# Designing a minibinder against a family 2 glycosyl transferase

The target is a bacterial family 2 glycosyl transferase, or possibly one domain of it. Its site comprises several strands and the helices and loops around them.

Target sequence: MKQTVLPNKIIIGDDSPNDETEEWIKIFKQKQTVEIEYIHNRPSLKQAANVEMLMQRVETDYLLLLHDDDYLLQNALEDLLQLMFENPEIDVAFGKQYIVDQNGVINEKGSVFLNQSYLRSSSYENKILNPLHVALNQQLPSNSFLLRTSLAKEVHYDFEVEAGDAIDFMFCLNLAKANARFRYADKFISAYRHSANSVSTNGTVAYDAYKLVEQLSIPGIDNQQLQKEFLCKKAPGAVVEALKKKNRKDALRIYFSEYHRNKILTFGGIKRGIMVLFGKSFLLL

Starting 65-residue binder: PDWDPGRMTPAQALEAIDQLGRDDDKPDDRPRVDVTIVIAVPADSSNEESVTRLLALVLTIVARR

The structures and binding effects described here may be plausible, but all are computed rather than measured. Each variant is built from and compared with the baseline, the best design so far.

## The central strand and its surroundings

Q: What follows from A43I, in the loop after the binder's strand, together with R53K in its second helix?

A: The pair is predicted to be neutral, so the baseline stands. Binder position 43 trades target D15 for S44. The lysine meets target D68, whereas the arginine hydrogen-bonds to target Q102 and sits beside the like-charged R193. Gains and losses may cancel.

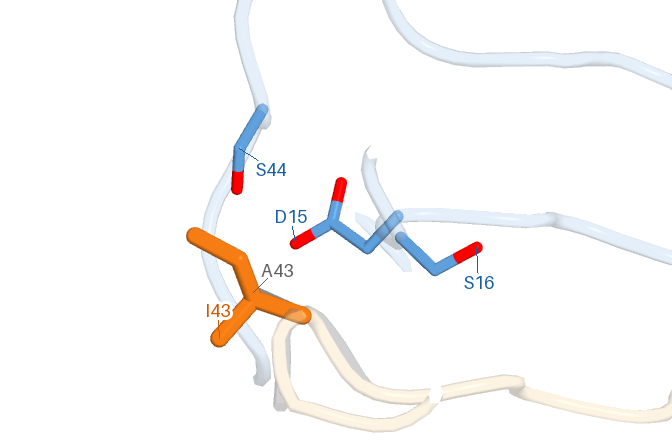
A43I is shown with the old side chain in gray, the new one in orange, and target D15, S16 and S44 in blue. Dashes in these pictures mark polar contacts in a single prediction; the discussion ignores those that don't recur across predictions.

Q: How does V35L, in the binder's strand, fare?

A: It comes out ahead in the prediction and becomes the baseline. Leucine keeps the backbone hydrogen bond to target N8 and contact with Y62, L63 and L146, while exchanging L81 for P7 and L77. The longer side chain probably fills this hydrophobic pocket more fully.

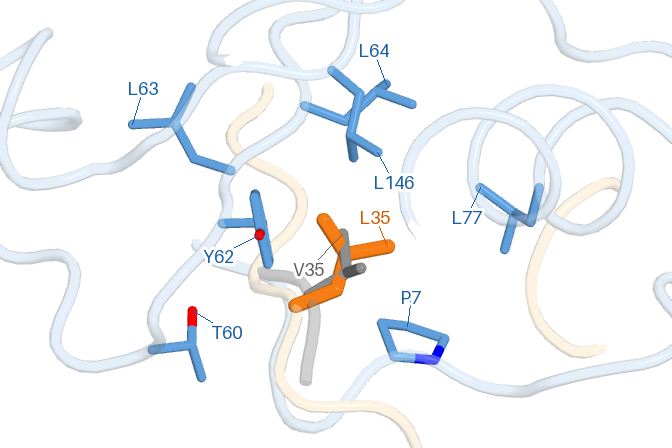
V35L is shown among target P7, Y62, L63, L77 and L146.

Q: What does R30E do in the loop preceding the binder's strand?

A: The predicted effect is negative, and arginine stays. It lies against target K2, T4 and L6 and hydrogen-bonds to the Q3 backbone, while glutamate only grazes L6. The shorter acidic side chain cannot donate that bond, which may contribute.

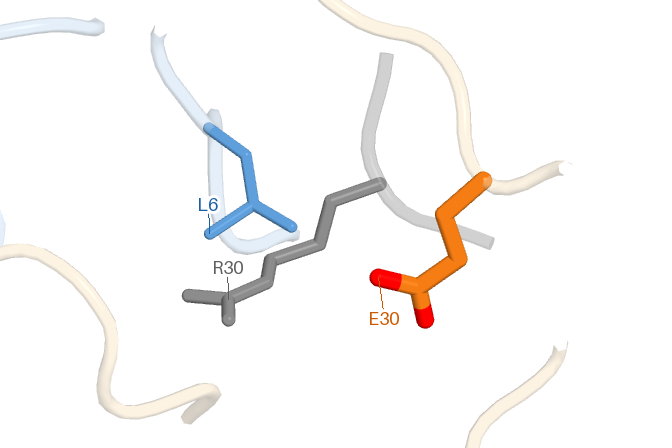
R30E is shown beside target L6, with the old binder superimposed on the new pose.

Q: What happens when the binder's strand takes both I37L and I39P?

A: This variant is a far poorer predicted binder and is dropped. In the baseline, both isoleucines contact hydrophobic side chains, and their backbones pair with target K9, I11 and G13. The variant cannot be placed reliably, so its contacts are unknown. Proline lacks a backbone NH and plausibly disrupts the pairing, although I37L may share the cost.

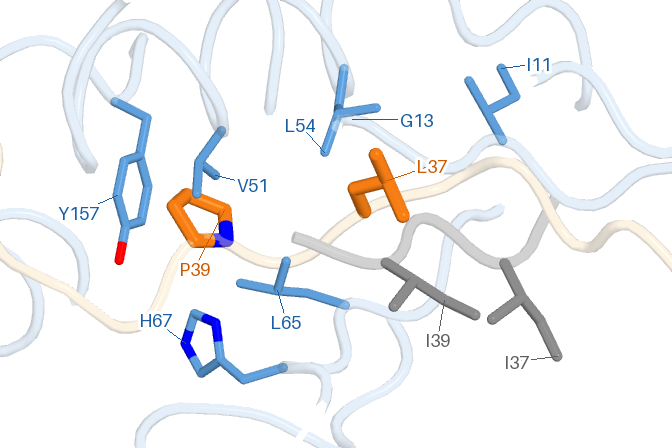
I37L and I39P are overlaid on the earlier design's pose, near target I11, G13, L54 and L65.

Q: How do the binder loop substitutions R32W and D34E perform together?

A: They are predicted to be deleterious, and neither is kept. Tryptophan adds contact with target P7 and N8 but loses arginine's hydrogen bond to target T33. Glutamate retains backbone pairing with target Y62 but gives up aspartate's contacts with target T60 and D61. Extra bulk apparently fails to replace those polar interactions.

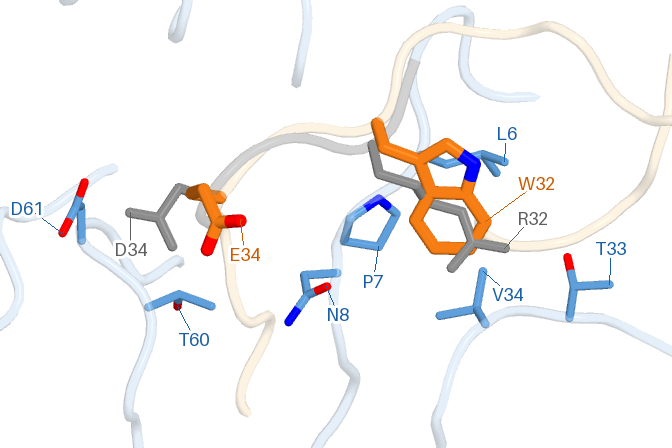
R32W and D34E are shown with target L6, N8, T33, T60 and D61.

Q: What is the effect of A40V in the binder's strand?

A: It comes out about level in the prediction, so alanine remains. Both residues pair through their backbones with target L66 and D68, and valine also reaches target V51 and H67. There seems to be room for it, but little reward.

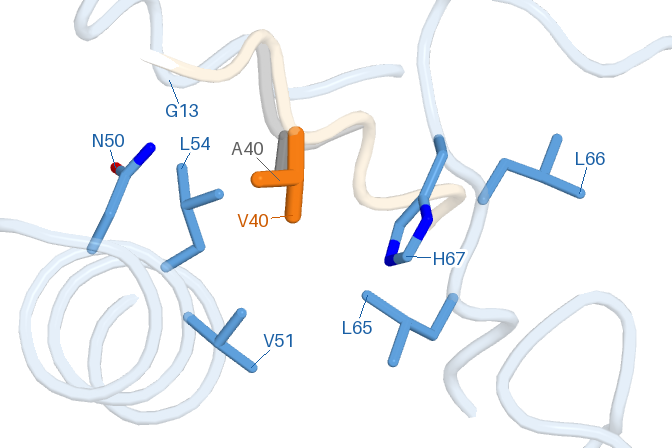
A40V is shown near target V51, L66 and H67.

## The helices and the loops beside the strand

Q: How does L14E, in the binder's first helix, compare?

A: It is predicted to be beneficial and joins V35L in the baseline. Leucine and glutamate both rest against target W24, so the direct contact does not explain the gain. Glutamate may suit a partly exposed position, with its charge facing water.

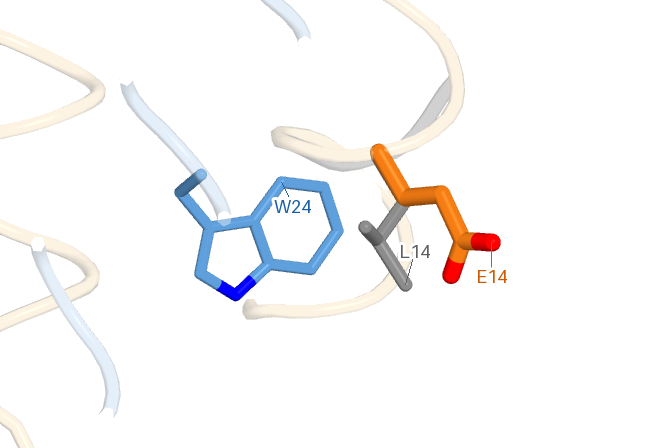
L14E is shown next to target W24.

Q: What about L55V with T60V, both in the binder's second helix?

A: The variant is expected to be a weaker binder and is set aside. Binder position 55 still meets target W24 and F28. At binder position 60, contact with target L72 survives, but those with M1 and Y71 disappear, along with hydrogen bonds to Q3 and L72. Losing the hydroxyl may matter, though neither substitution is tested alone.

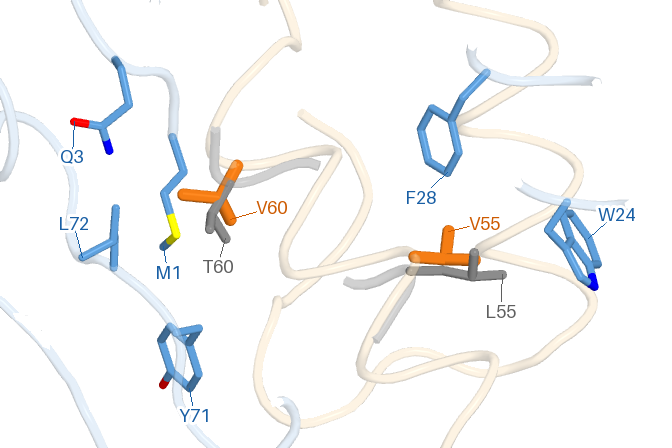
L55V and T60V are shown with target Q3, W24, F28, Y71 and L72.

Q: What does S46G do in the loop following the binder's strand?

A: The predicted effect is neutral, and the baseline keeps serine. Its contact with target P17 gives way to a hydrogen bond from the glycine backbone to N18, apparently an even exchange.

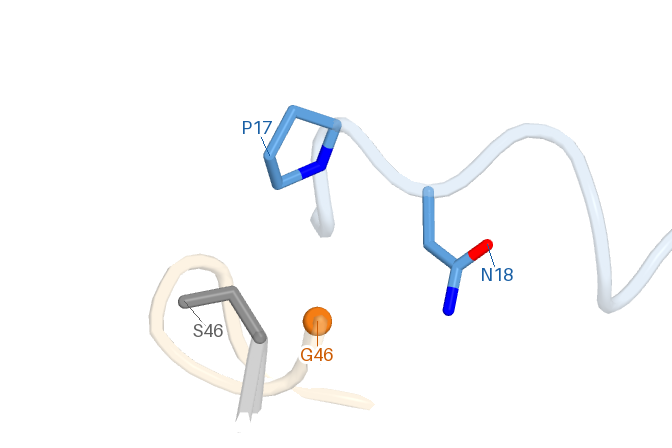
S46G is shown beside target P17 and N18.

Q: How does R30N fare in the loop before the binder's strand?

A: It comes out far behind in the prediction and is discarded. Asparagine preserves the hydrogen bond to target Q3 and contact with T4 and L6, but no longer reaches K2. Together with R30E, this suggests that arginine's length or charge matters. The local contacts do not explain why asparagine costs so much.

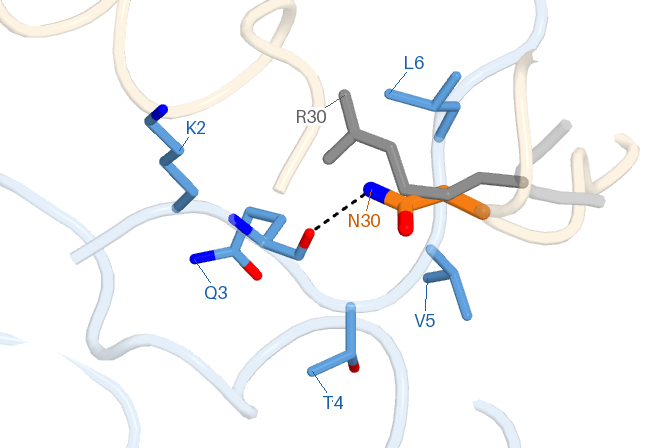
R30N is shown along target K2, Q3, T4, V5 and L6.

Q: What results from G21D in the binder's first helix plus R53L in its second?

A: The variant is a poorer predicted binder, leaving the baseline unchanged. Aspartate forms a salt bridge with target K31, which glycine hardly reaches. Leucine stays against target R193 without arginine's like charge. Both changes look helpful locally, yet binder E14 and I17 lose contact with target W24 and F28, respectively, hinting that the first helix shifts.

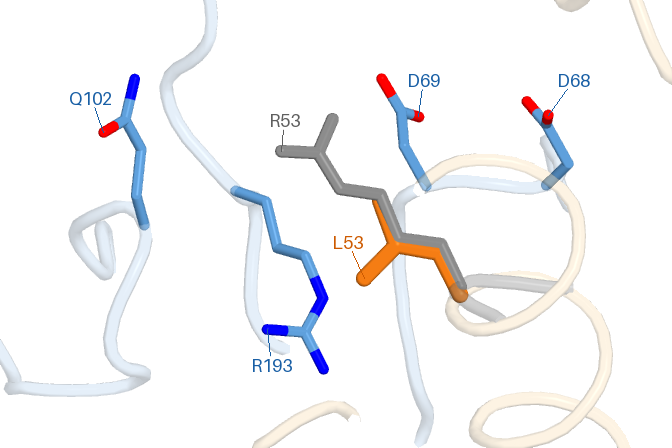
R53L is shown with target D68, D69, Q102 and R193.

## The loops and helices around the site's edge

Q: How do V33P and A43S, in the loops on either side of the binder's strand, perform?

A: They are predicted to be strongly deleterious and are not retained. Serine contacts target D15 just as alanine does. Proline keeps target V5 and L81 and adds F85, but loses valine's backbone hydrogen bonds with L6 and N8. That broken pairing is a plausible cause, although the variant does not separate the substitutions.

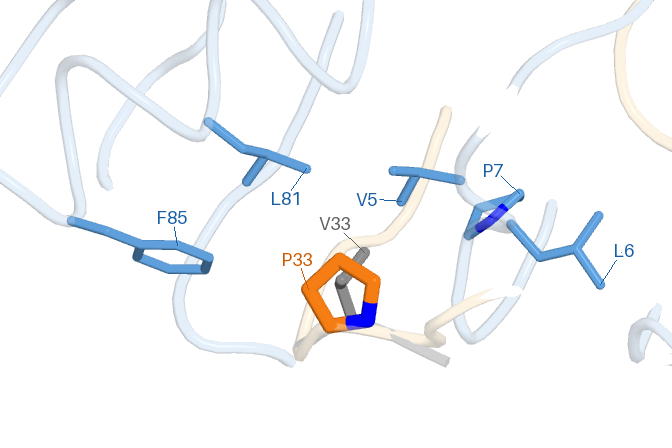
V33P is shown among target V5, L6, L81 and F85.

Q: What is the effect of R7Y in the binder's N-terminal loop?

A: It comes out behind in the prediction, so arginine remains. The side-chain contact moves from target G104 to N103. Elsewhere, binder P5 loses its hydrogen bond to target R193, and binder T60 its bond to target L72. The cost may therefore be indirect.

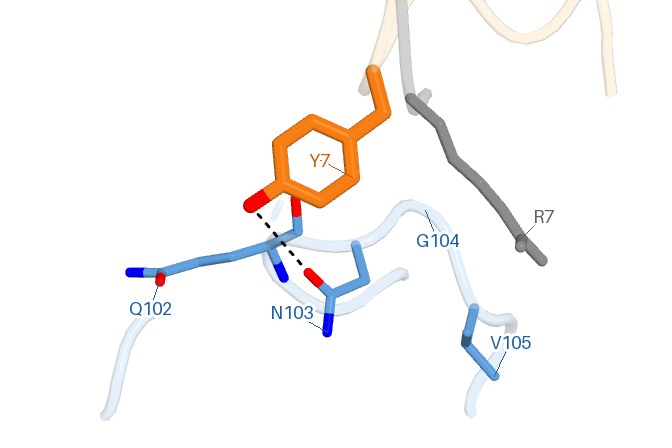
R7Y is shown beside target Q102, N103, G104 and V105.

Q: What happens with P42Y, just past the binder's strand, and I61W in its second helix?

A: This variant is expected to be a much weaker binder and is dropped. Proline only skims target D15, S16 and D68, whereas tyrosine reaches Q47 and H67 and bonds through its backbone to D68. Tryptophan keeps isoleucine's partners, target P7 and I10, and adds Q3, L6, L72, L77 and a hydrogen bond to V5. However, binder D18 loses its salt bridge with target K31. The added bulk may disturb the wider fit.

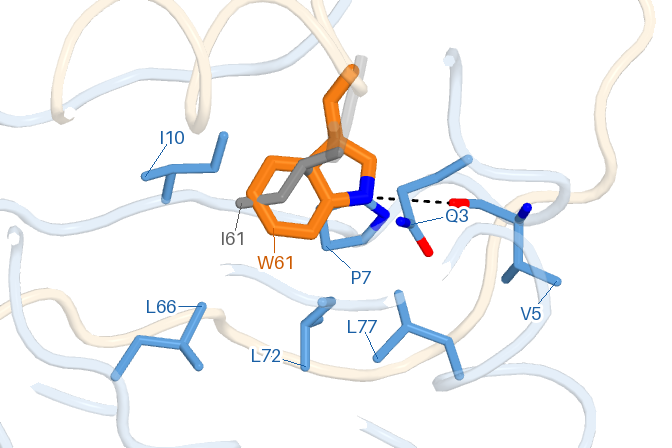
I61W is shown among target Q3, V5, P7, I10, L72 and L77.

Q: How does D24A in the binder's first helix fare alongside the loop substitution S46G?

A: The predicted effect is positive, and both enter the baseline. Alanine lightly brushes target K31, while aspartate has no consistent target partner. Glycine gives up serine's contact with target P17 and just reaches N18. Since S46G alone is predicted to be neutral, D24A or the combination probably supplies the gain. These faint contacts do not explain it, though alanine's preference for helices might.

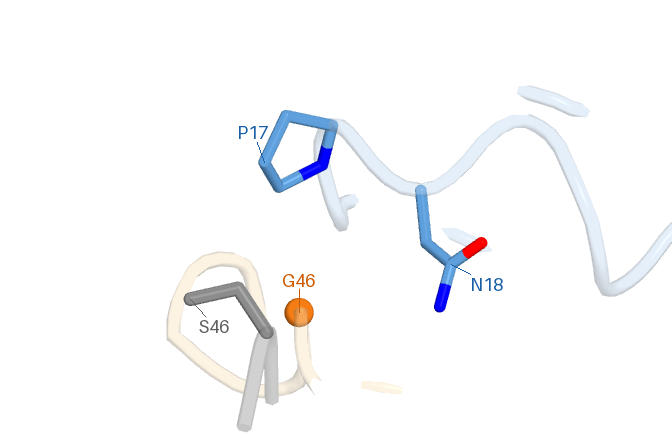
S46G is shown near target P17 and N18.

## The whole interface

The best design carries L14E, D24A, V35L and S46G. It is a far better predicted binder than the start, and its interface is modelled with confidence.

Final sequence: PDWDPGRMTPAQAEEAIDQLGRDADKPDDRPRVDLTIVIAVPADSGNEESVTRLLALVLTIVARR

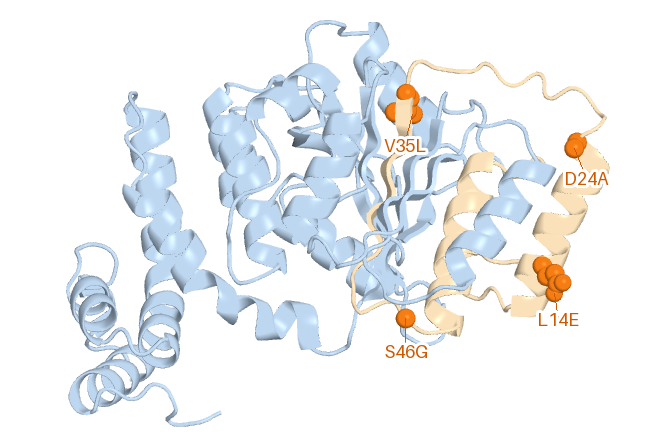
The final complex shows the target in pale blue and the binder in pale orange, with side chains that differ from the start as orange spheres.

The predictions favor a binder whose residues 31 to 41 run between two target segments, pairing backbones with L6 to D15 on one side and Y62 to D68 on the other. Binder V33, L35, I37, V38 and I39 supply aliphatic side chains, with leucine preferred over valine at 35. Leading into this stretch, arginine is favored at binder position 30, and hydrogen-bonding residues appear useful at 32 and 34.

In the helices, hydrophobic binder I17, L20, L55, V58 and L59 cover the aromatic patch formed by target W24 and F28. Acidic binder D18 pairs with target K31, and binder T60 hydrogen-bonds to target Q3 and L72. The predictions also favor glutamate at binder position 14, and alanine at 24 alongside glycine at 46.

They disfavor replacing binder R30 with a shorter polar residue or R7 with tyrosine. They also weigh against variants that put proline at binder position 33 or 39, or large aromatics at both 42 and 61. Preserving backbone pairing and a snug fit appears to matter more than simply adding contacts.